The target was the UPF0102 protein KVU_2584 from Rhodobacterales: MTDLRMTGGLRNHLQGAAAEAAVLRHYEALGARLLHSRWRGRAGEIDLILQQGDLTIFVEVKSAASFDRAAFSIQPGQAARILRAAEEFMAGRLADLRIDLALVDGQGHVHVIENAFFA

The starting nanobody, numbered sequentially like the target, was: ELQLVESGGGLVQAGGSLTVSCAASGFTLSDYATGWSRQAPGKERELVAYINSGGRTIYEDTVKGRFTISRDNAKNTLYLQMNSLKPEDTAMYYCARVTIGRRLRIYWGQGTQVTVSG

Predicted structure:
């Protein structure tokens, strides 16, 4: 095992936390506040849950060396799983929600796609 | 209308070679980031290689030096030439197009099975 491979899991964790922090700063600049980080429901985990006025925003964060690389890491069916988890969080409340994808490149640039999975 | 159709999978012995193809219709391959992912039983789908919109090829470390991605723009077809195949390369291989804009759109083919026997 090489030094890079032995520490790869730890480096990925630290990069994931840094990516989530960069995404959080992006949303805070727009007036949103953090409700939860890494919230776990029965249908799965949601990376960030934010509130902006009456809107609850559920964010999936993907990071890689480039935005294209990050997007290729999205799994089939992930949109449906995130939606089910978001509906669980809302507990049947009739409130506005939005599901976003935040892509983070190797330099920490953030590209947000609002309503990323739905028409 | 938009379709990605993979072909060329099969059974191959360890150390062998195989080329898989992806015929695209409904769009021009060279206008988009397109590539190959694979999914082994019980595992998540993982990227193998892609060509970005600028035409540069990018490979995951596990396949560098063994696999070659290419395209034939006249045939609107994407290829993955796989050499020095190992049993751990056994997977369903999927062609994909990714578009990052106002909406994320990922188009997957139905896949072609590659089985590498030791």
């Amino acid at each position: 095992m090489t030094d890079l491979r032995m520490t790869g899991g730890l480096r990925n964790h630290l990069q994931g936390a840094a990516a989530e922090a960069a995404v959080l700063r992006h949303y805070e600049a727009l007036g949103a506040r953090l409700l939860h980080s890494r919230w776990r429901g029965r249908a799965g985990e949601i990376d960030l849950i934010l509130q902006q006025g009456d809107l609850t925003i559920f964010v999936e964060v993907k990071s890689a060396a480039s935005f294209d690389r990050a997007a290729f890491s999205i799994q089939p069916g992930q949109a449906a799983r995130i939606l089910r988890a978001a509906e669980e969080f809302m507990a049947g409340r009739l409130a506005d929600l939005r599901i976003d994808l935040a892509l983070v490149d190797g330099q920490g640039h953030v590209h947000v796609i609002e309503n990323a999975f739905f028409a | 209308e938009l379709q990605l159709v993979e072909s060329g999978g099969g059974l191959v012995q360890a150390g062998g070679s195989l080329t898989v193809s992806c015929a695209a219709s409904g769009f021009t391959l060279s206008d988009y980031a397109t590539g190959w992912s694979r999914q082994a039983p019980g595992k998540e789908r993982e990227l193998v290689a892609y060509i970005n919109s600028g035409g540069r090829t990018i490979y995951e470390d596990t396949v560098k030096g063994r696999f070659t991605i290419s395209r034939d723009n006249a045939k609107n077809t994407l290829y993955l030439q796989m050499n020095s195949l190992k049993p751990e390369d056994t997977a369903m291989y999927y062609c994909a197009r990714v578009t990052i804009g106002r909406r994320l759109r990922i188009y997957w083919g139905q896949g072609t099975q590659v089985t590498v026997s030791g």

All structures were computer models, and effects on binding were predicted from those interfaces rather than measured.

The first mutant carried Val98Leu and Arg103Met in CDR3, and its predicted binding was weaker than that of the baseline, the starting nanobody. Val98 had rested against target Phe72, and Arg103 had hydrogen-bonded to the backbone of target Phe118. A methionine side chain cannot donate that bond, but the mutant gave no reliable pose, and neither mutation could be blamed alone.

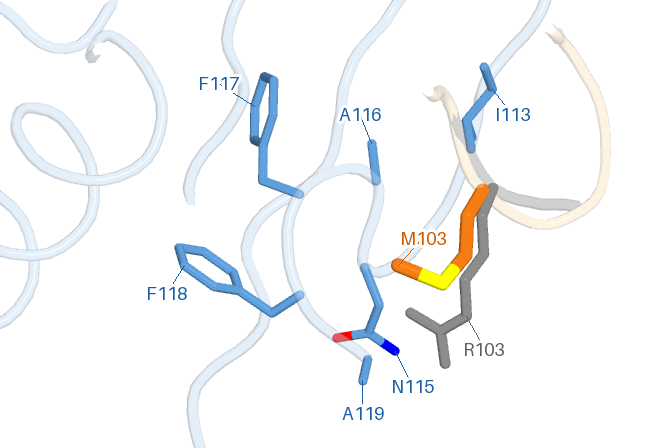
Arg103Met near target Ile113 and Asn115 through Ala119, with the old side chain gray, the new one orange and target residues blue. The close-ups each come from a single predicted structure, whose polar contacts are dashed; the discussion ignores those that don't recur across predictions.

Carrying Val98Ile and Thr99Pro, the nanobody was expected to bind far more weakly than the baseline. Isoleucine added bulk at the contact with target Phe72, while Thr99 had no consistent partner. Proline restricts the backbone and may have distorted CDR3, though no dependable model emerged to show it.

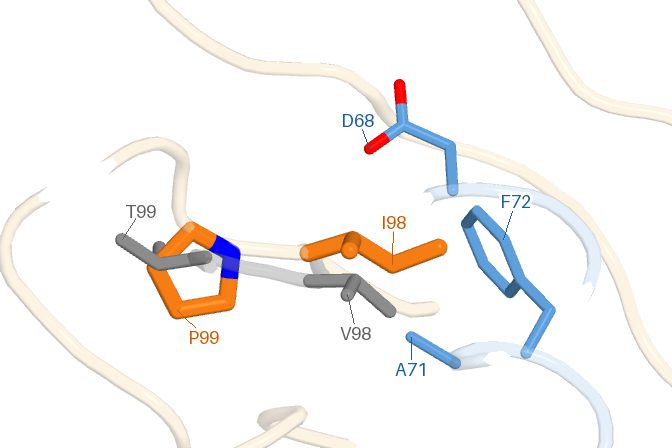
Val98Ile and Thr99Pro, overlaid on the earlier pose, beside target Asp68, Ala71 and Phe72.

Per the model, Val98Ile with Ile100Val probably impaired recognition of the target. Val98 had met target Phe72, and Ile100 had reached target Phe67, Asp68, Ala71 and Leu103. The new contacts were uncertain, but moving a carbon from one side chain to the other may have spoiled the fit to this largely hydrophobic patch.

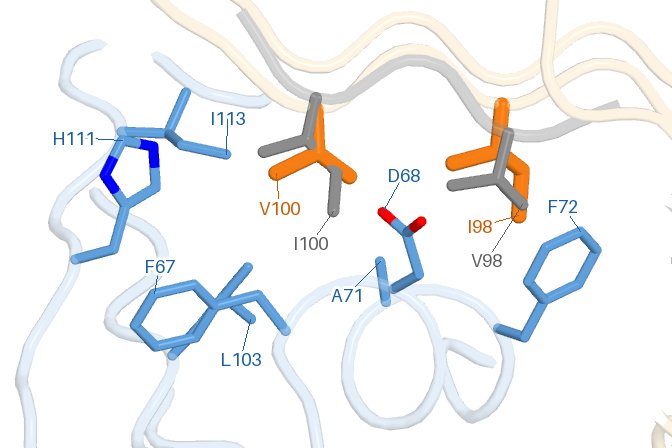
Ile100Val and Val98Ile among target Phe67, Asp68, Ala71, Phe72 and Leu103.

With Ala33Asn in CDR1 and Tyr50Leu in CDR2, the binder was predicted to fall far short of the baseline. Tyr50 had hydrogen-bonded to target Ser66 and lain against Asp68, Arg69 and Phe72 of the adjoining helix, which Ala33 only grazed. Leucine offers neither hydroxyl nor ring, a plausible cost, although the double mutant could not be placed reliably.

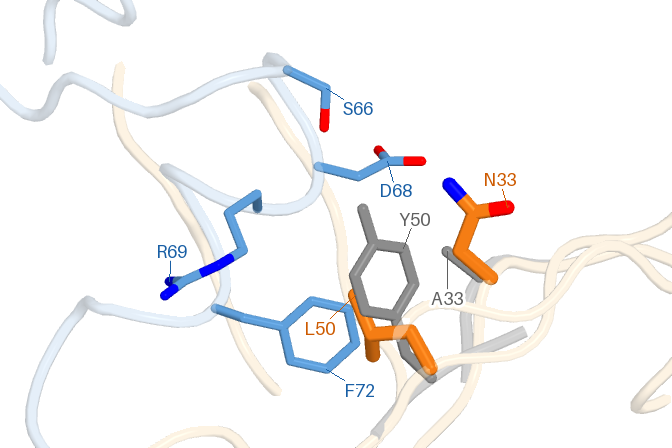
Tyr50Leu and Ala33Asn, overlaid on the earlier pose, with target Ser66, Asp68, Arg69 and Phe72.

Modelled next were Gly35Ile and Ile100Trp, which appeared to impair binding severely. Gly35 in CDR1 had just brushed target Phe72, and Ile100 had fitted against the target's helix and Leu103. Both replacements were much larger, so crowding may explain why no convincing complex was found.

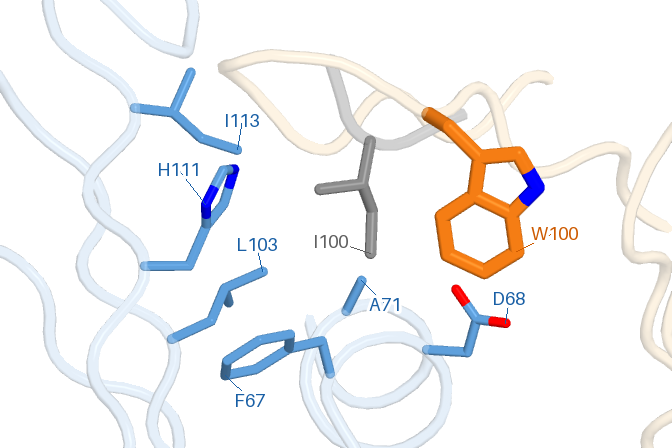
Ile100Trp, overlaid on the earlier pose, near target Phe67, Asp68, Ala71 and Leu103.

For Ala96Tyr with Arg103Tyr, the computed effect on binding was strongly unfavorable. Ala96, at the base of CDR3, had lain at the edge of target Phe72, perhaps without room for a ring. The arginine that bonded to target Phe118 was also gone, and what the tyrosines did instead remained unresolved.

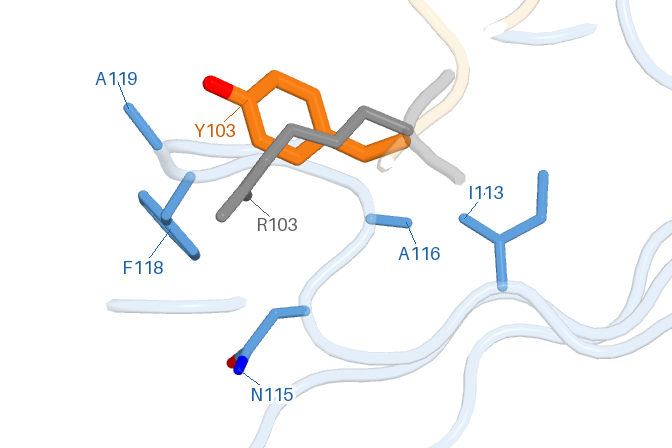
Arg103Tyr, overlaid on the earlier pose, beside target Ala116, Phe118 and Ala119.

Another mutant combined Gly35Ser and Leu104Asn, and its predicted binding was far weaker than the baseline's. Leu104 in CDR3 had nestled against target Ile74 and Leu101, whose side chains offer an amide no hydrogen bonds. Serine likewise added polarity near target Phe72. With no trustworthy pose, the cost of burying these groups was only an inference.

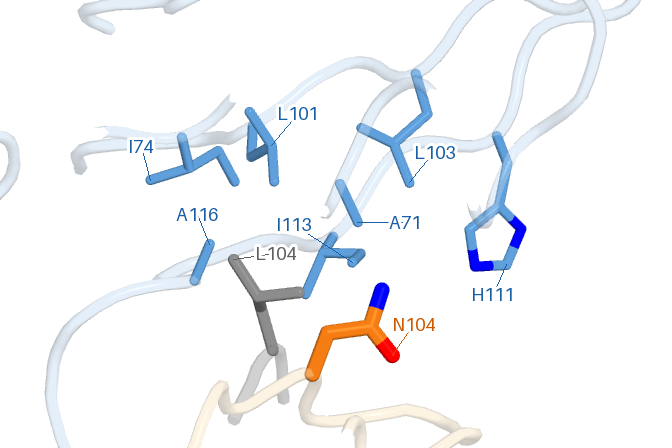
Leu104Asn, overlaid on the earlier pose, among target Ile74, Leu101 and Ala116.

Carrying Gly101Phe and Arg103Met, the nanobody was predicted to be a much weaker binder than the baseline. Gly101 had skimmed target His111 and Ile113, and the loop may have needed its small size or backbone freedom. The arginine's bond to target Phe118 was given up too, and the mutant's placement was uncertain.

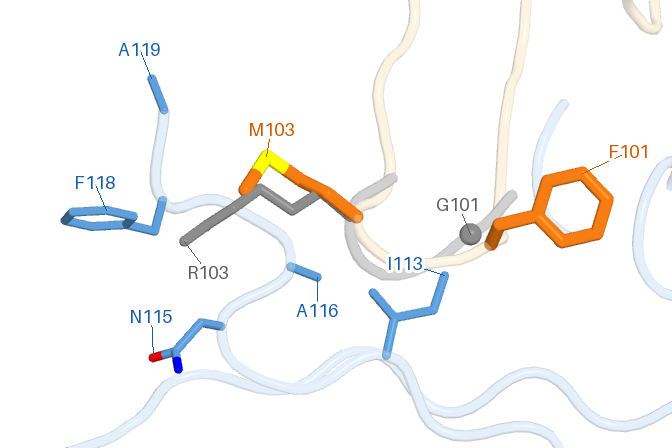
Arg103Met and Gly101Phe near target Ile113, Phe118 and Ala119.

According to the model, Arg103Met with Leu104Val probably enhanced recognition, and this mutant became the baseline. Met103 exchanged the bond to target Phe118 for packing against target Ala119. Val104 kept target Ile74 and Leu101, added Phe117, and formed a main-chain hydrogen bond with the backbone of target Ala116. Valine favors an extended backbone, which may have encouraged that pairing. Arg103Met had already appeared in two poorer mutants, so it was no guarantee of improvement, and neither mutation was tested alone.

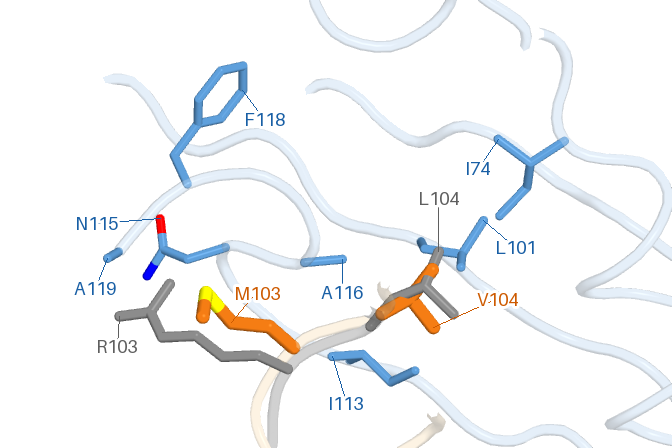
Leu104Val and Arg103Met with target Ile74, Leu101, Ala116, Phe118 and Ala119.

With Tyr50Asn and Arg105His in place, the modelled binder appeared to underperform the new baseline by a wide margin. Asparagine was probably too short to replace tyrosine against target Ser66 and the helix. Histidine might similarly have missed the backbone of target Phe117, to which Arg105 in CDR3 had hydrogen-bonded. Neither new side chain could be located with confidence.

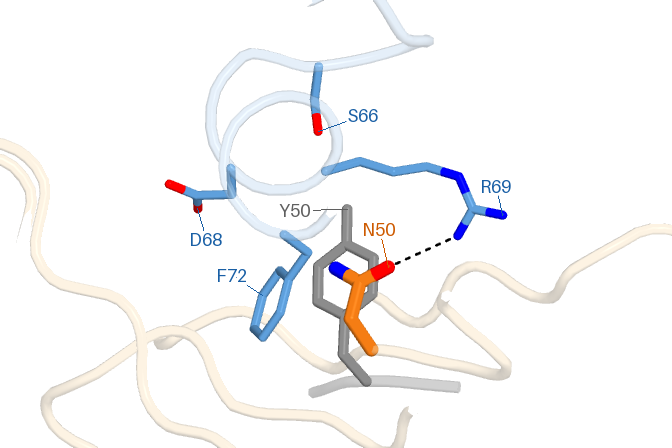
Tyr50Asn beside target Ser66, Asp68, Arg69 and Phe72.

Ser53Thr and Val98Leu were modelled together and appeared to enhance binding, so both joined the baseline. Ser53 in CDR2 had scarcely reached target Asp68, and Thr53 made no lasting contact. Leu98 spread across target Asp68, Ala71 and Phe72, where valine had met only Phe72. Elsewhere, binder Ala33 settled onto target Phe72, while binder Leu47 lost target Arg69 and binder Ile100 lost target Phe67 and Leu103. Leucine's longer reach was a plausible benefit, but it was not isolated, and it had fared worse alongside Arg103Met in the starting nanobody.

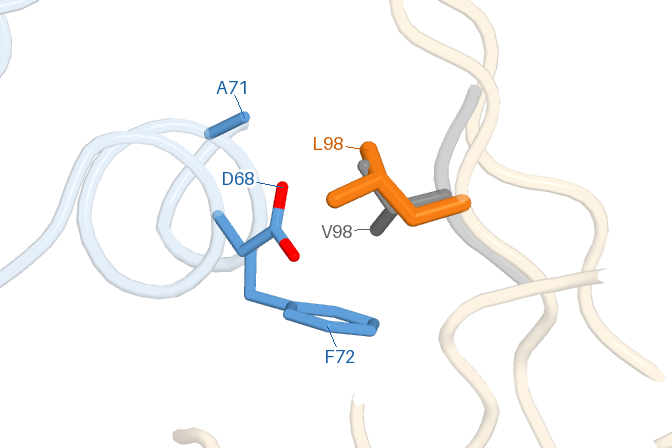
Val98Leu against target Asp68, Ala71 and Phe72.

The predicted effect of Met103Trp with Val104Leu was strongly unfavorable. Trp103 still touched only target Ala119. Leu104 retained target Ile74 and Leu101 and gained Ile113, but lost the backbone bond to target Ala116. Binder Ile100 regained target Leu103, whereas binder Ala33 and Ile106 came off target Phe72. The larger side chains may have shifted the loop, buying new packing at the expense of more useful contacts.

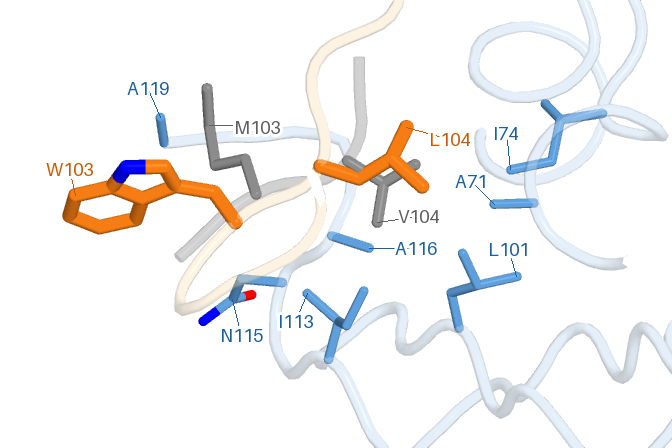
Val104Leu and Met103Trp among target Ile74, Leu101, Ile113, Ala116 and Ala119.

The Gly101Arg and Ile106Leu mutant was assessed next, and its computed binding was far weaker than the baseline's. Gly101 had grazed target Ile113, and arginine found no stable partner, while Leu106 in CDR3 leaned on target Phe72 as isoleucine had. These contacts did not explain the loss, though a need for glycine in the loop would also fit the Gly101Phe result.

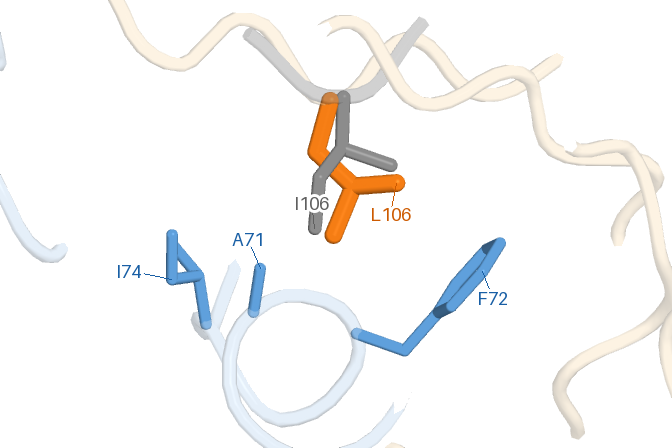
Ile106Leu near target Ala71, Phe72 and Ile74.

Carrying Tyr50Lys and Leu98Phe, the nanobody was expected to bind much more weakly than the baseline. Lysine gave up the hydroxyl that had bonded to target Ser66 and the ring that had covered the helix, and it brought a positive charge near both Asp68 and Arg69 of the target. Phenylalanine may have been too bulky where Leu98 had fitted against target Asp68, Ala71 and Phe72. The model offered no firm pose to confirm either idea. As with leucine and asparagine at position 50, the loss of tyrosine was a likely cause, but a second mutation clouded the comparison.

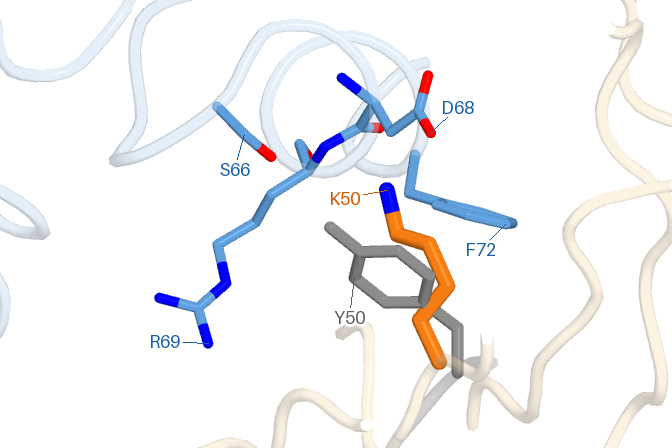
Tyr50Lys, overlaid on the earlier pose, beside target Ser66, Asp68, Arg69 and Phe72.

With Thr99Glu and Ile106Leu in place, the nanobody was predicted to outbind the baseline, and both mutations were kept. Position 99 had no persistent target contact before or after, and position 106 stayed on target Phe72, leaving the gain unexplained. Since Leu106 was tolerated here, Gly101Arg became the likelier cause of the loss seen when those two were paired.

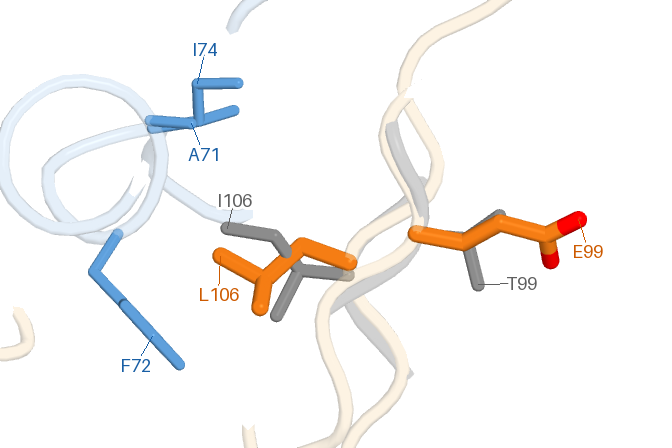
Ile106Leu and Thr99Glu with target Ala71, Phe72 and Ile74.

In the model, Leu98Ile with Ile100Val probably impaired recognition, and by a large margin relative to the new baseline. Leu98 had spanned target Asp68, Ala71 and Phe72, while Ile100 had rested on target Ala71. Isoleucine branches closer to the backbone than leucine, and valine is a carbon shorter than isoleucine, so both may have fitted the helix less well, although their contacts could not be established. The same pair, Ile98 and Val100, had also set back the starting nanobody.

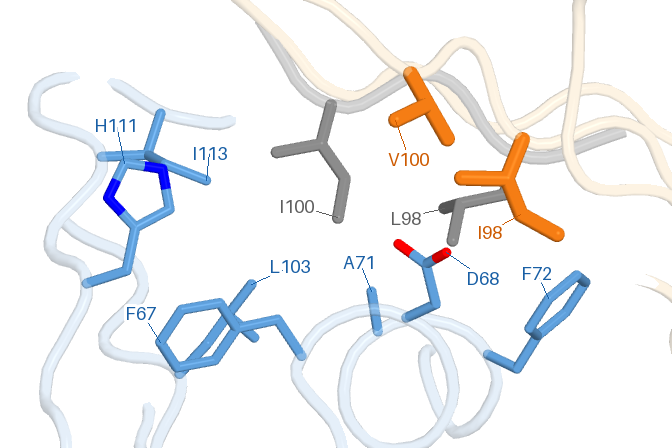
Ile100Val and Leu98Ile, overlaid on the earlier pose, among target Phe67, Asp68, Ala71, Phe72 and Leu103.

The best design overall carried Ser53Thr, Val98Leu, Thr99Glu, Arg103Met, Leu104Val and Ile106Leu. Its predicted binding was far better than that of the starting nanobody, and its interface was modelled with confidence. Its sequence was: ELQLVESGGGLVQAGGSLTVSCAASGFTLSDYATGWSRQAPGKERELVAYINTGGRTIYEDTVKGRFTISRDNAKNTLYLQMNSLKPEDTAMYYCARLEIGRMVRLYWGQGTQVTVSG

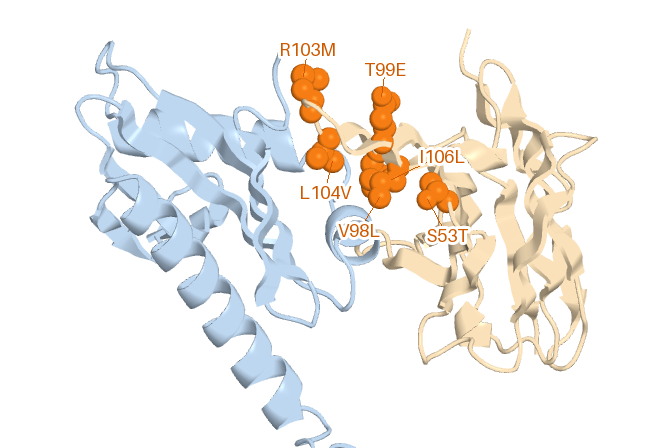
The whole final complex, with the target pale blue, the nanobody pale orange and the side chains that differ from the start as orange spheres.

Taken together, the predictions favored a binder that surrounded target Phe72 with close-fitting, largely nonpolar side chains, supplied here by Ala33, Leu47, Tyr50, Leu98 and Leu106. Tyrosine suited binder position 50, probably because it could both cover the helix and hydrogen-bond to target Ser66. Medium-sized aliphatic residues suited CDR3: Leu98 and Ile100 against the helix, Met103 on target Ala119, and a compact Val104 that touched target Ile74 and Leu101 while pairing its backbone with target Ala116. The framework supplied contacts that were never tested by mutation, with binder Glu60 forming a salt bridge to target Arg69, and binder Glu44, Arg45 and Trp108 meeting the target loop at Gln75 and Pro76.

The predictions disfavored mutants that replaced binder Tyr50, Gly35 or Gly101, put aromatic rings at positions 96, 98, 100 or 103, or introduced isoleucine at 98, proline at 99, valine at 100 or asparagine at 104. Because every mutant carried two mutations, these preferences belonged to combinations and could not be assigned firmly to single residues. Within that limit, the models favored modest adjustments of aliphatic shape in CDR3 over aromatic bulk or new polar groups in the hydrophobic contacts.